The target is fibrinogen-like protein 1 from Mytilus, possibly a single domain of it.

Target sequence: MTTDGGRWTVLVRRMDGSENFNKNWVEYENGFGDLNREFWLGNKYLNILTSTGKTTEMRVDIENFKGEKKYAKYSTFKVGDAASKYTLTLGGFSGNVADGLAHHNNNKFSTPDQDNDNNQNHCATSGQRLGAGWWFNSCDSACFTLSYANNKEGLTGESLIQWEVWGGSGFSLKYAAMMIRRV

Starting minibinder sequence: MSSEDLIEKAMKIFAQFKRGPKNGDSRREREKLIEELEAMLEILDDKGDDDDDRKALKELLKFFLKELKNQ

Computed backbone of the complex, before any changes:
Amino acid sequence: MTTDGGRWTVLVRRMDGSENFNKNWVEYENGFGDLNREFWLGNKYLNILTSTGKTTEMRVDIENFKGEKKYAKYSTFKVGDAASKYTLTLGGFSGNVADGLAHHNNNKFSTPDQDNDNNQNHCATSGQRLGAGWWFNSCDSACFTLSYANNKEGLTGESLIQWEVWGGSGFSLKYAAMMIRRV
Amino acid sequence: MSSEDLIEKAMKIFAQFKRGPKNGDSRREREKLIEELEAMLEILDDKGDDDDDRKALKELLKFFLKELKNQ
Repeated sequence: MTTDGGRWTVLVRRMDGSENFNKNWVEYENGFGDLNREFWLGNKYLNILTSTGKTTEMRVDIENFKGEKKYAKYSTFKVGDAASKYTLTLGGFSGNVADGLAHHNNNKFSTPDQDNDNNQNHCATSGQRLGAGWWFNSCDSACFTLSYANNKEGLTGESLIQWEVWGGSGFSLKYAAMMIRRV
Repeated sequence: MSSEDLIEKAMKIFAQFKRGPKNGDSRREREKLIEELEAMLEILDDKGDDDDDRKALKELLKFFLKELKNQ
């Protein structure tokens, strides 16, 4: 099945909490998880897949625990190489939800064992976070690599997967995926 | 086949993984995908892996192949 009239390659998916996203730099580089459930594709592969001569677009699909679904699209998406710390570059936002990734554009990737963010504290492990890999700024307005809410509506805090501009702080997601397609 | 062409073909195969096998038709499709990935790896092996991009693409194809075979 294609969404938005095309075939998409998923780079991260959250749906049930079956995979532990408290991983370190090397694991986020190489990918982990179950391609049929929850997984992270791998930053070194995201770099190769988005660094060719063709433009790569990115789509976000999210669902809350009330069954409401939203999407966001970015007409350009690039993940830099290891020397850049897998810096995220986004452009051309559209969708039926506000842009939750604007805060993360042009930021380096961080993991529990490698702090590359713009906060005095280590975003990947600070507060109630149990560890995550993400393009943290100071710290996040969206993050799909935090902990998964265990069947509870209204869980609060910044420790759960979220798209903050949809539902506010502490509103977590039942489903989240990012996917790419070359144009 | 250029690296760009291989990446595009691989991404079409990767896009099919989000379905997972559910029945006999899904099994036949999985076997076809395995054959396609193996053929792509053979092409890359014949040309060698003399740069980092080709090496990373081979690793990614092997990762997907392993996942398909473990289903």

Every structure and binding change described here is computed, and none is measured.

The first mutant carries E4R, M11A and R19L. The short version: likely worse binding, so the starting sequence remains the working design. In the binder's first helix, E4 forms a salt bridge with target R182, M11 rests against target L49, I180 and R182, and R19 has no stable partner. The mutant cannot be placed reliably on the target. Plausibly, arginine at position 4 repels R182 while alanine leaves a hollow where methionine sat.

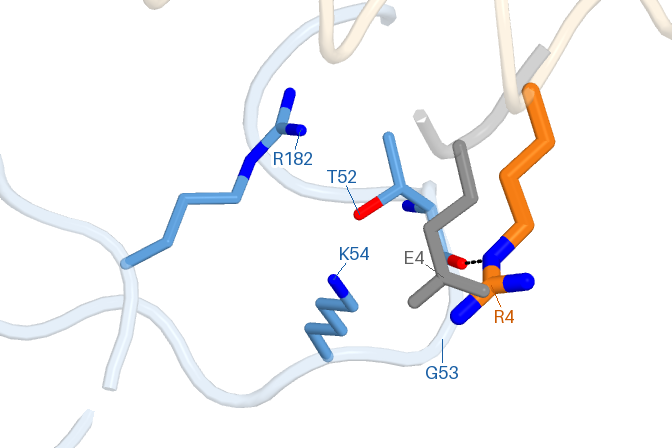
E4R beside target T52, G53, K54 and R182, with the old side chain gray, the new one orange and target residues blue. Here and below, any dashes link polar atoms that lie close in one sampled model; the text follows the consensus of the predictions, so the two can differ.

Our calculations indicate that F14L with E42K strongly favors complex formation, and this becomes the working design. Binder F14 lies against target T9, which the smaller leucine only grazes. Position 42, in the second helix, makes no lasting contact with either charge. Elsewhere, binder I7 gains target L49 and binder R19 gains target R13 and N36, while binder M11 and A15 give up contacts. The first helix may be settling differently, but the contacts do not explain so large a gain.

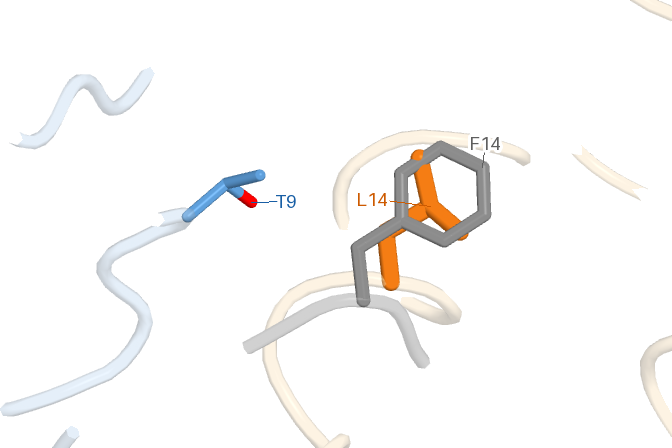
F14L beside target T9.

For E8D with P21L, the predicted call is better binding, and both mutations are kept. Binder E8 forms salt bridges with target K54 and R182. The shorter aspartate retains them and also nestles against K54. Position 21 has no consistent contact before or after, although replacing proline could steady the first helix. Either mutation may be responsible.

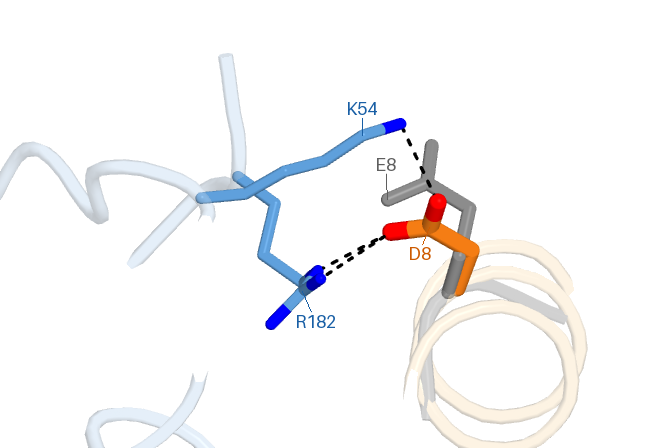
E8D with target K54 and R182.

The model's output for L57I with F63M is greatly impaired binding, so the working design stands. Both sit in the binder's third helix, where L57 brushes target L49 and F63 leans on target L35. No dependable bound arrangement emerges. Flexible methionine may replace a flat ring poorly, and isoleucine, branched near the backbone, suits helices less well than leucine.

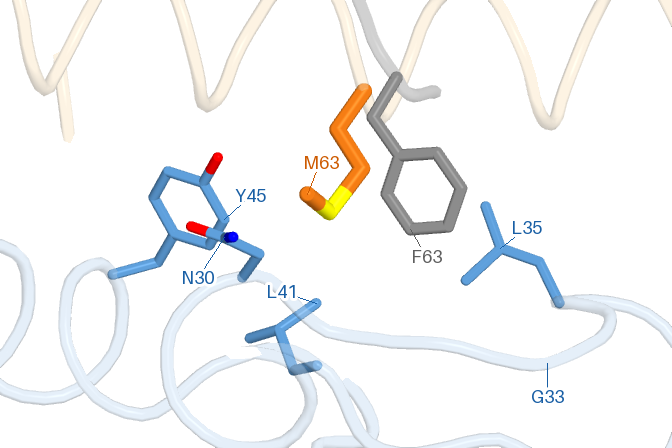
F63M laid onto the earlier design's pose, with target N30, G33, L35, L41 and Y45.

Next come E4P, L57M and F64I. In short, binding is likely much worse, and none is kept. In the working design, E4 hydrogen-bonds to target T52 and the backbone of G53 and K54, besides pairing with R182. Proline has no carboxylate and manages only a backbone hydrogen bond to R182. Binder F64 covers target L35 and L41, whereas I64 holds no contact. Position 57 merely trades a light touch on target L49 for one on I48. The losses at 4 and 64 seem the likelier causes.

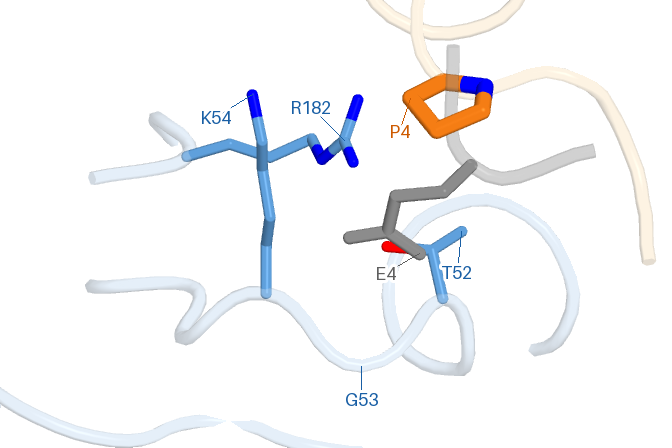
E4P with target T52, G53, K54 and R182.

Calculations indicate that D8R, A56G and F64E together strongly disfavor complex formation, and they are discarded. The mutant has no trustworthy placement, but the old contacts suggest reasons. Arginine replaces the binder aspartate that paired with positive target K54 and R182. Glycine removes the methyl group resting on target Y45 and tends to loosen helices. Glutamate brings charge where F64 met the target's hydrophobic L35 and L41.

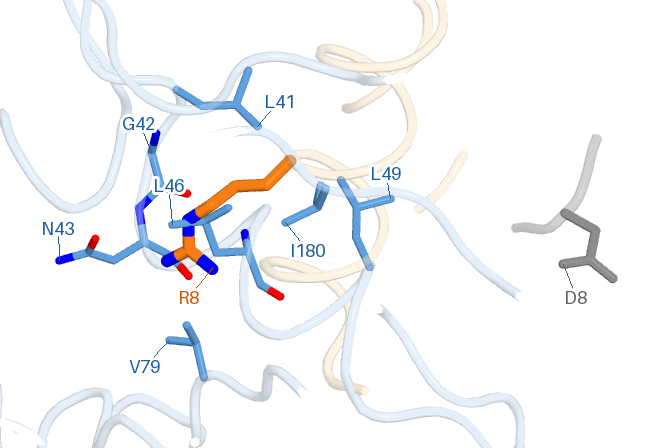
D8R laid onto the earlier design's pose, with target residues including L41, L46, L49 and I180.

For D8S, F17K and F63W, the computed call is worse binding, leaving the working design unchanged. Binder S8 loses the salt bridges and scarcely reaches target R182. Binder F17 touched target L35, but K17 lies against target R7, putting like charges together. Binder W63 keeps L35 and spreads onto target G31, F32 and L41. Any benefit from that larger ring is apparently outweighed, so tryptophan's own effect stays unknown.

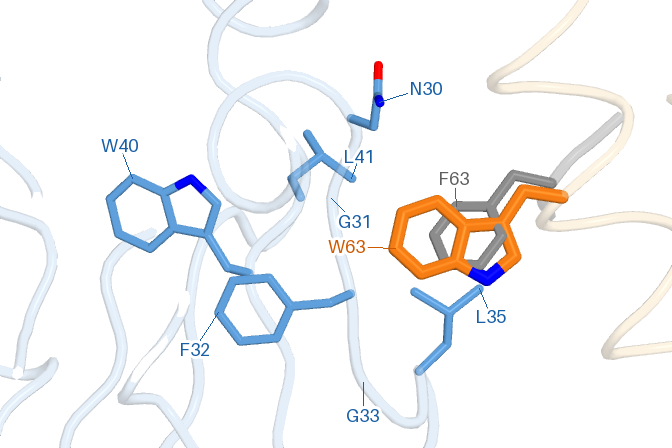
F63W with nearby target residues, including G31, F32, L35 and L41.

The model predicts improved binding for M11I, K18E and E67D, which together give the new working design. Binder I11 keeps methionine's contacts with target L49 and R182, drops I180, and makes a backbone hydrogen bond to T9. Binder K18 hardly reached target N36, whereas E18 lies against target V10 and forms a salt bridge with R13. Binder D67 adds a hydrogen bond to target N36, still touching L35 and still near the like charge of D34. Binder A15 also gains target W8 and T9, while binder R19 leaves R13. Better charge matching around R13 is an attractive explanation, though no mutant isolates it.

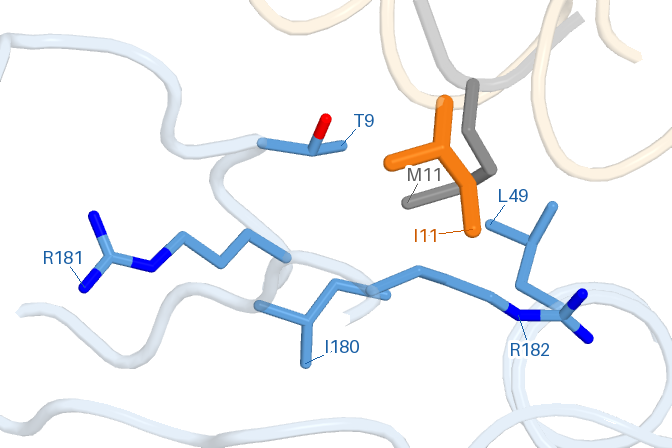
M11I with target T9, L49, I180, R181 and R182.

The short version for K12D with L60F: likely much worse binding, and neither is retained. Binder position 12, previously unengaged, gains a salt bridge with target R7. However, L60 fits against target L41, Y45 and L49, and F60 loses L49. Neighboring binder A56 and E59 also lose contacts with Y45, suggesting that the bulky ring displaces the third helix.

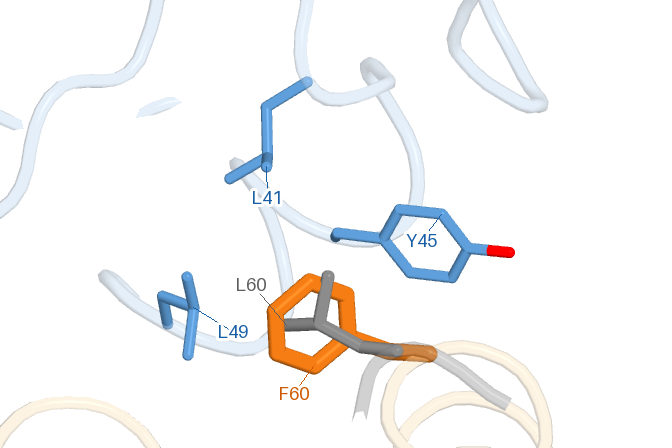
L60F with target L41, Y45 and L49.

Our calculations indicate that A15T, Q16E and L60F strongly disfavor the complex, so the working design holds. No reliable binding geometry is found. Binder A15 sits against target R7 and W8 with a backbone hydrogen bond to T9, so threonine may crowd it, while Q16 had no regular partner. L60F alone could also account for the result.

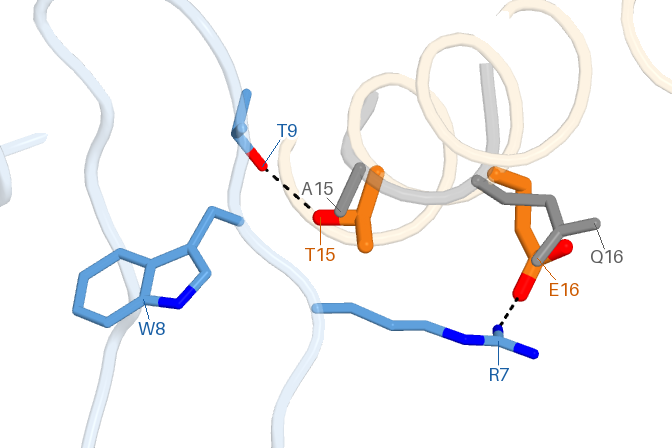
A15T and Q16E with target R7, W8 and T9.

For I7V with L60F, the predicted call is much worse binding, and the mutant is set aside. Binder I7 touches target L49 and R182, and the shorter valine keeps L49 but exchanges R182 for T52. F60 again misses L49, and binder A56 and E59 again lose their hold on target Y45. This repetition with different companion mutations implicates L60F, without clearing I7V.

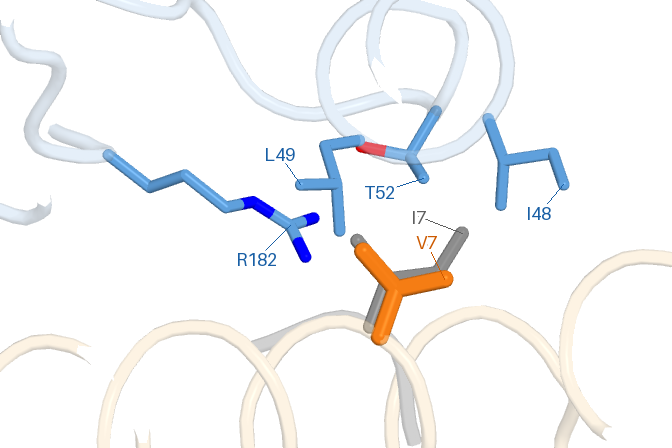
I7V with target I48, L49, T52 and R182.

Modelled binding is greatly impaired for I7K, D53F and F63Y, and none carries forward. The mutant's position on the target is uncertain. Lysine would put positive charge where binder I7 meets target L49 and R182. Binder D53 only skimmed target I48, and tyrosine adds a polar hydroxyl to the ring contacting target L35. Their contributions cannot be separated.

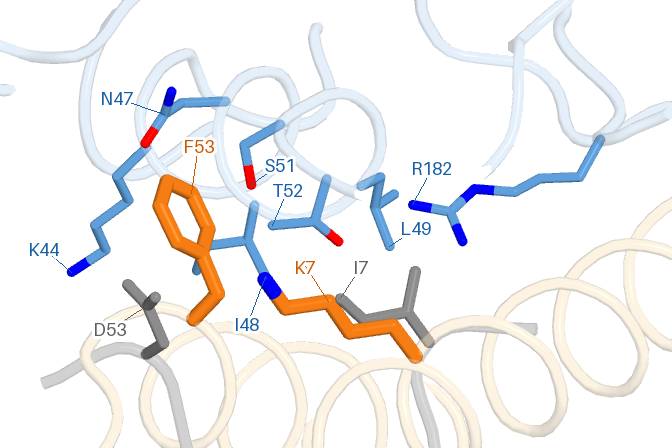
I7K and D53F laid onto the earlier design's pose, with target residues including I48, L49 and R182.

Then come E18R and R19K. In brief, binding is likely worse, so the working design stays. The binder shifts, and R18 abandons glutamate's partners, target V10 and R13, to touch G31 and hydrogen-bond to the backbone of N30 and L41. Position 19 loses only a faint contact with target R7. The salt bridge from binder E4 to target R182 also disappears. Reversing the charge facing R13 probably drives the rearrangement.

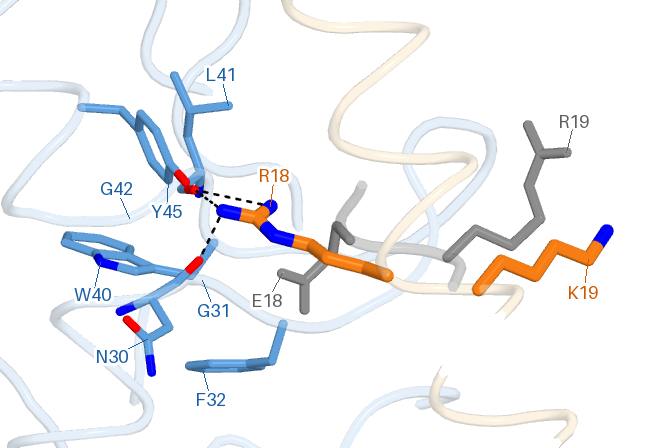
E18R and R19K, with the old binder laid onto the new pose, near target residues including N30, G31 and L41.

Calculations suggest that E4V, A15S and F63Q strongly disfavor binding, and they are dropped. Binder V4 only brushes target T52, K54 and R182, without glutamate's hydrogen bonds or salt bridge. Binder S15 still touches target R7 and W8 but loses the hydrogen bond to T9. Polar Q63 lets go of target L35. Both helices thus appear to lose anchors.

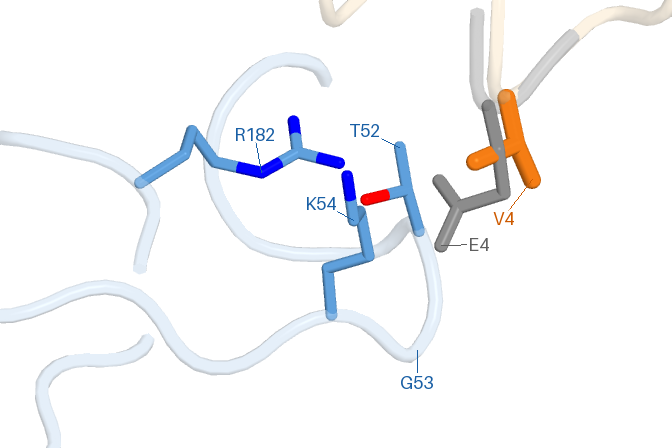
E4V with target T52, G53, K54 and R182.

For A15S, L60M and F64M, the computed call is much worse binding, and the working design is unchanged. Binder S15 hydrogen-bonds to the backbone of target W8 in place of alanine's contacts. Binder M60 keeps target Y45 and L49, and M64 keeps target L35, but both lose L41. Hydrophobicity alone seems insufficient here, and shape probably matters too.

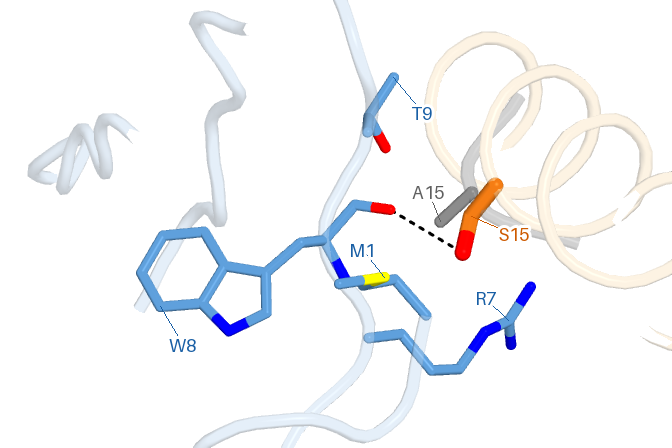
A15S with target M1, R7, W8 and T9.

The best design overall carries E8D, M11I, F14L, K18E, P21L, E42K and E67D. It is predicted to bind far better than the start, with a confidently modelled interface.

Final sequence: MSSEDLIDKAIKILAQFERGLKNGDSRREREKLIEELEAMLKILDDKGDDDDDRKALKELLKFFLKDLKNQ

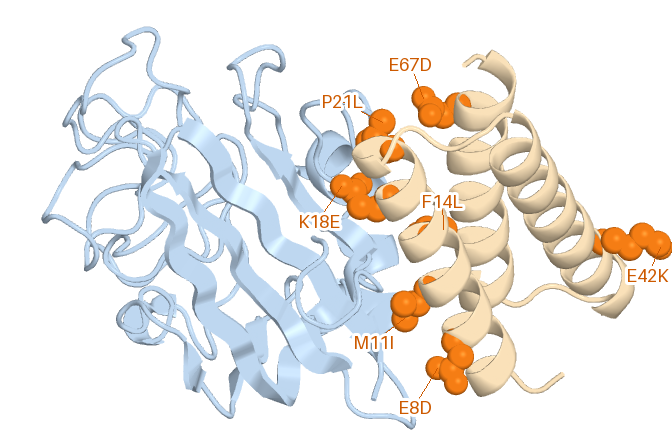
The whole final complex, with the target pale blue, the binder pale orange and side chains that differ from the start as orange spheres.

The predictions favor a binder that grips this target with its first and third helices, although the combined mutations make each preference an inference. The first helix needs acids facing the target's positive residues: E4 and D8 toward R182 and K54, and E18 toward R13. Between them, it does best with isoleucine at 7 and 11 against target L49, leucine at 14 by target T9, a small alanine at 15 and phenylalanine at 17.

The third helix needs well-fitted hydrophobic side chains, with A56, L60, F63 and F64 covering target L35, L41, Y45, I48 and L49. At its edges, binder E59 pairs with target K44 and D67 hydrogen-bonds to target N36. The predictions argue against positive charge at binder positions 4, 7, 8, 17 and 18, losing the acids at 4 and 8, enlarging A15, replacing L60 with phenylalanine or methionine, and giving up the rings at 63 and 64.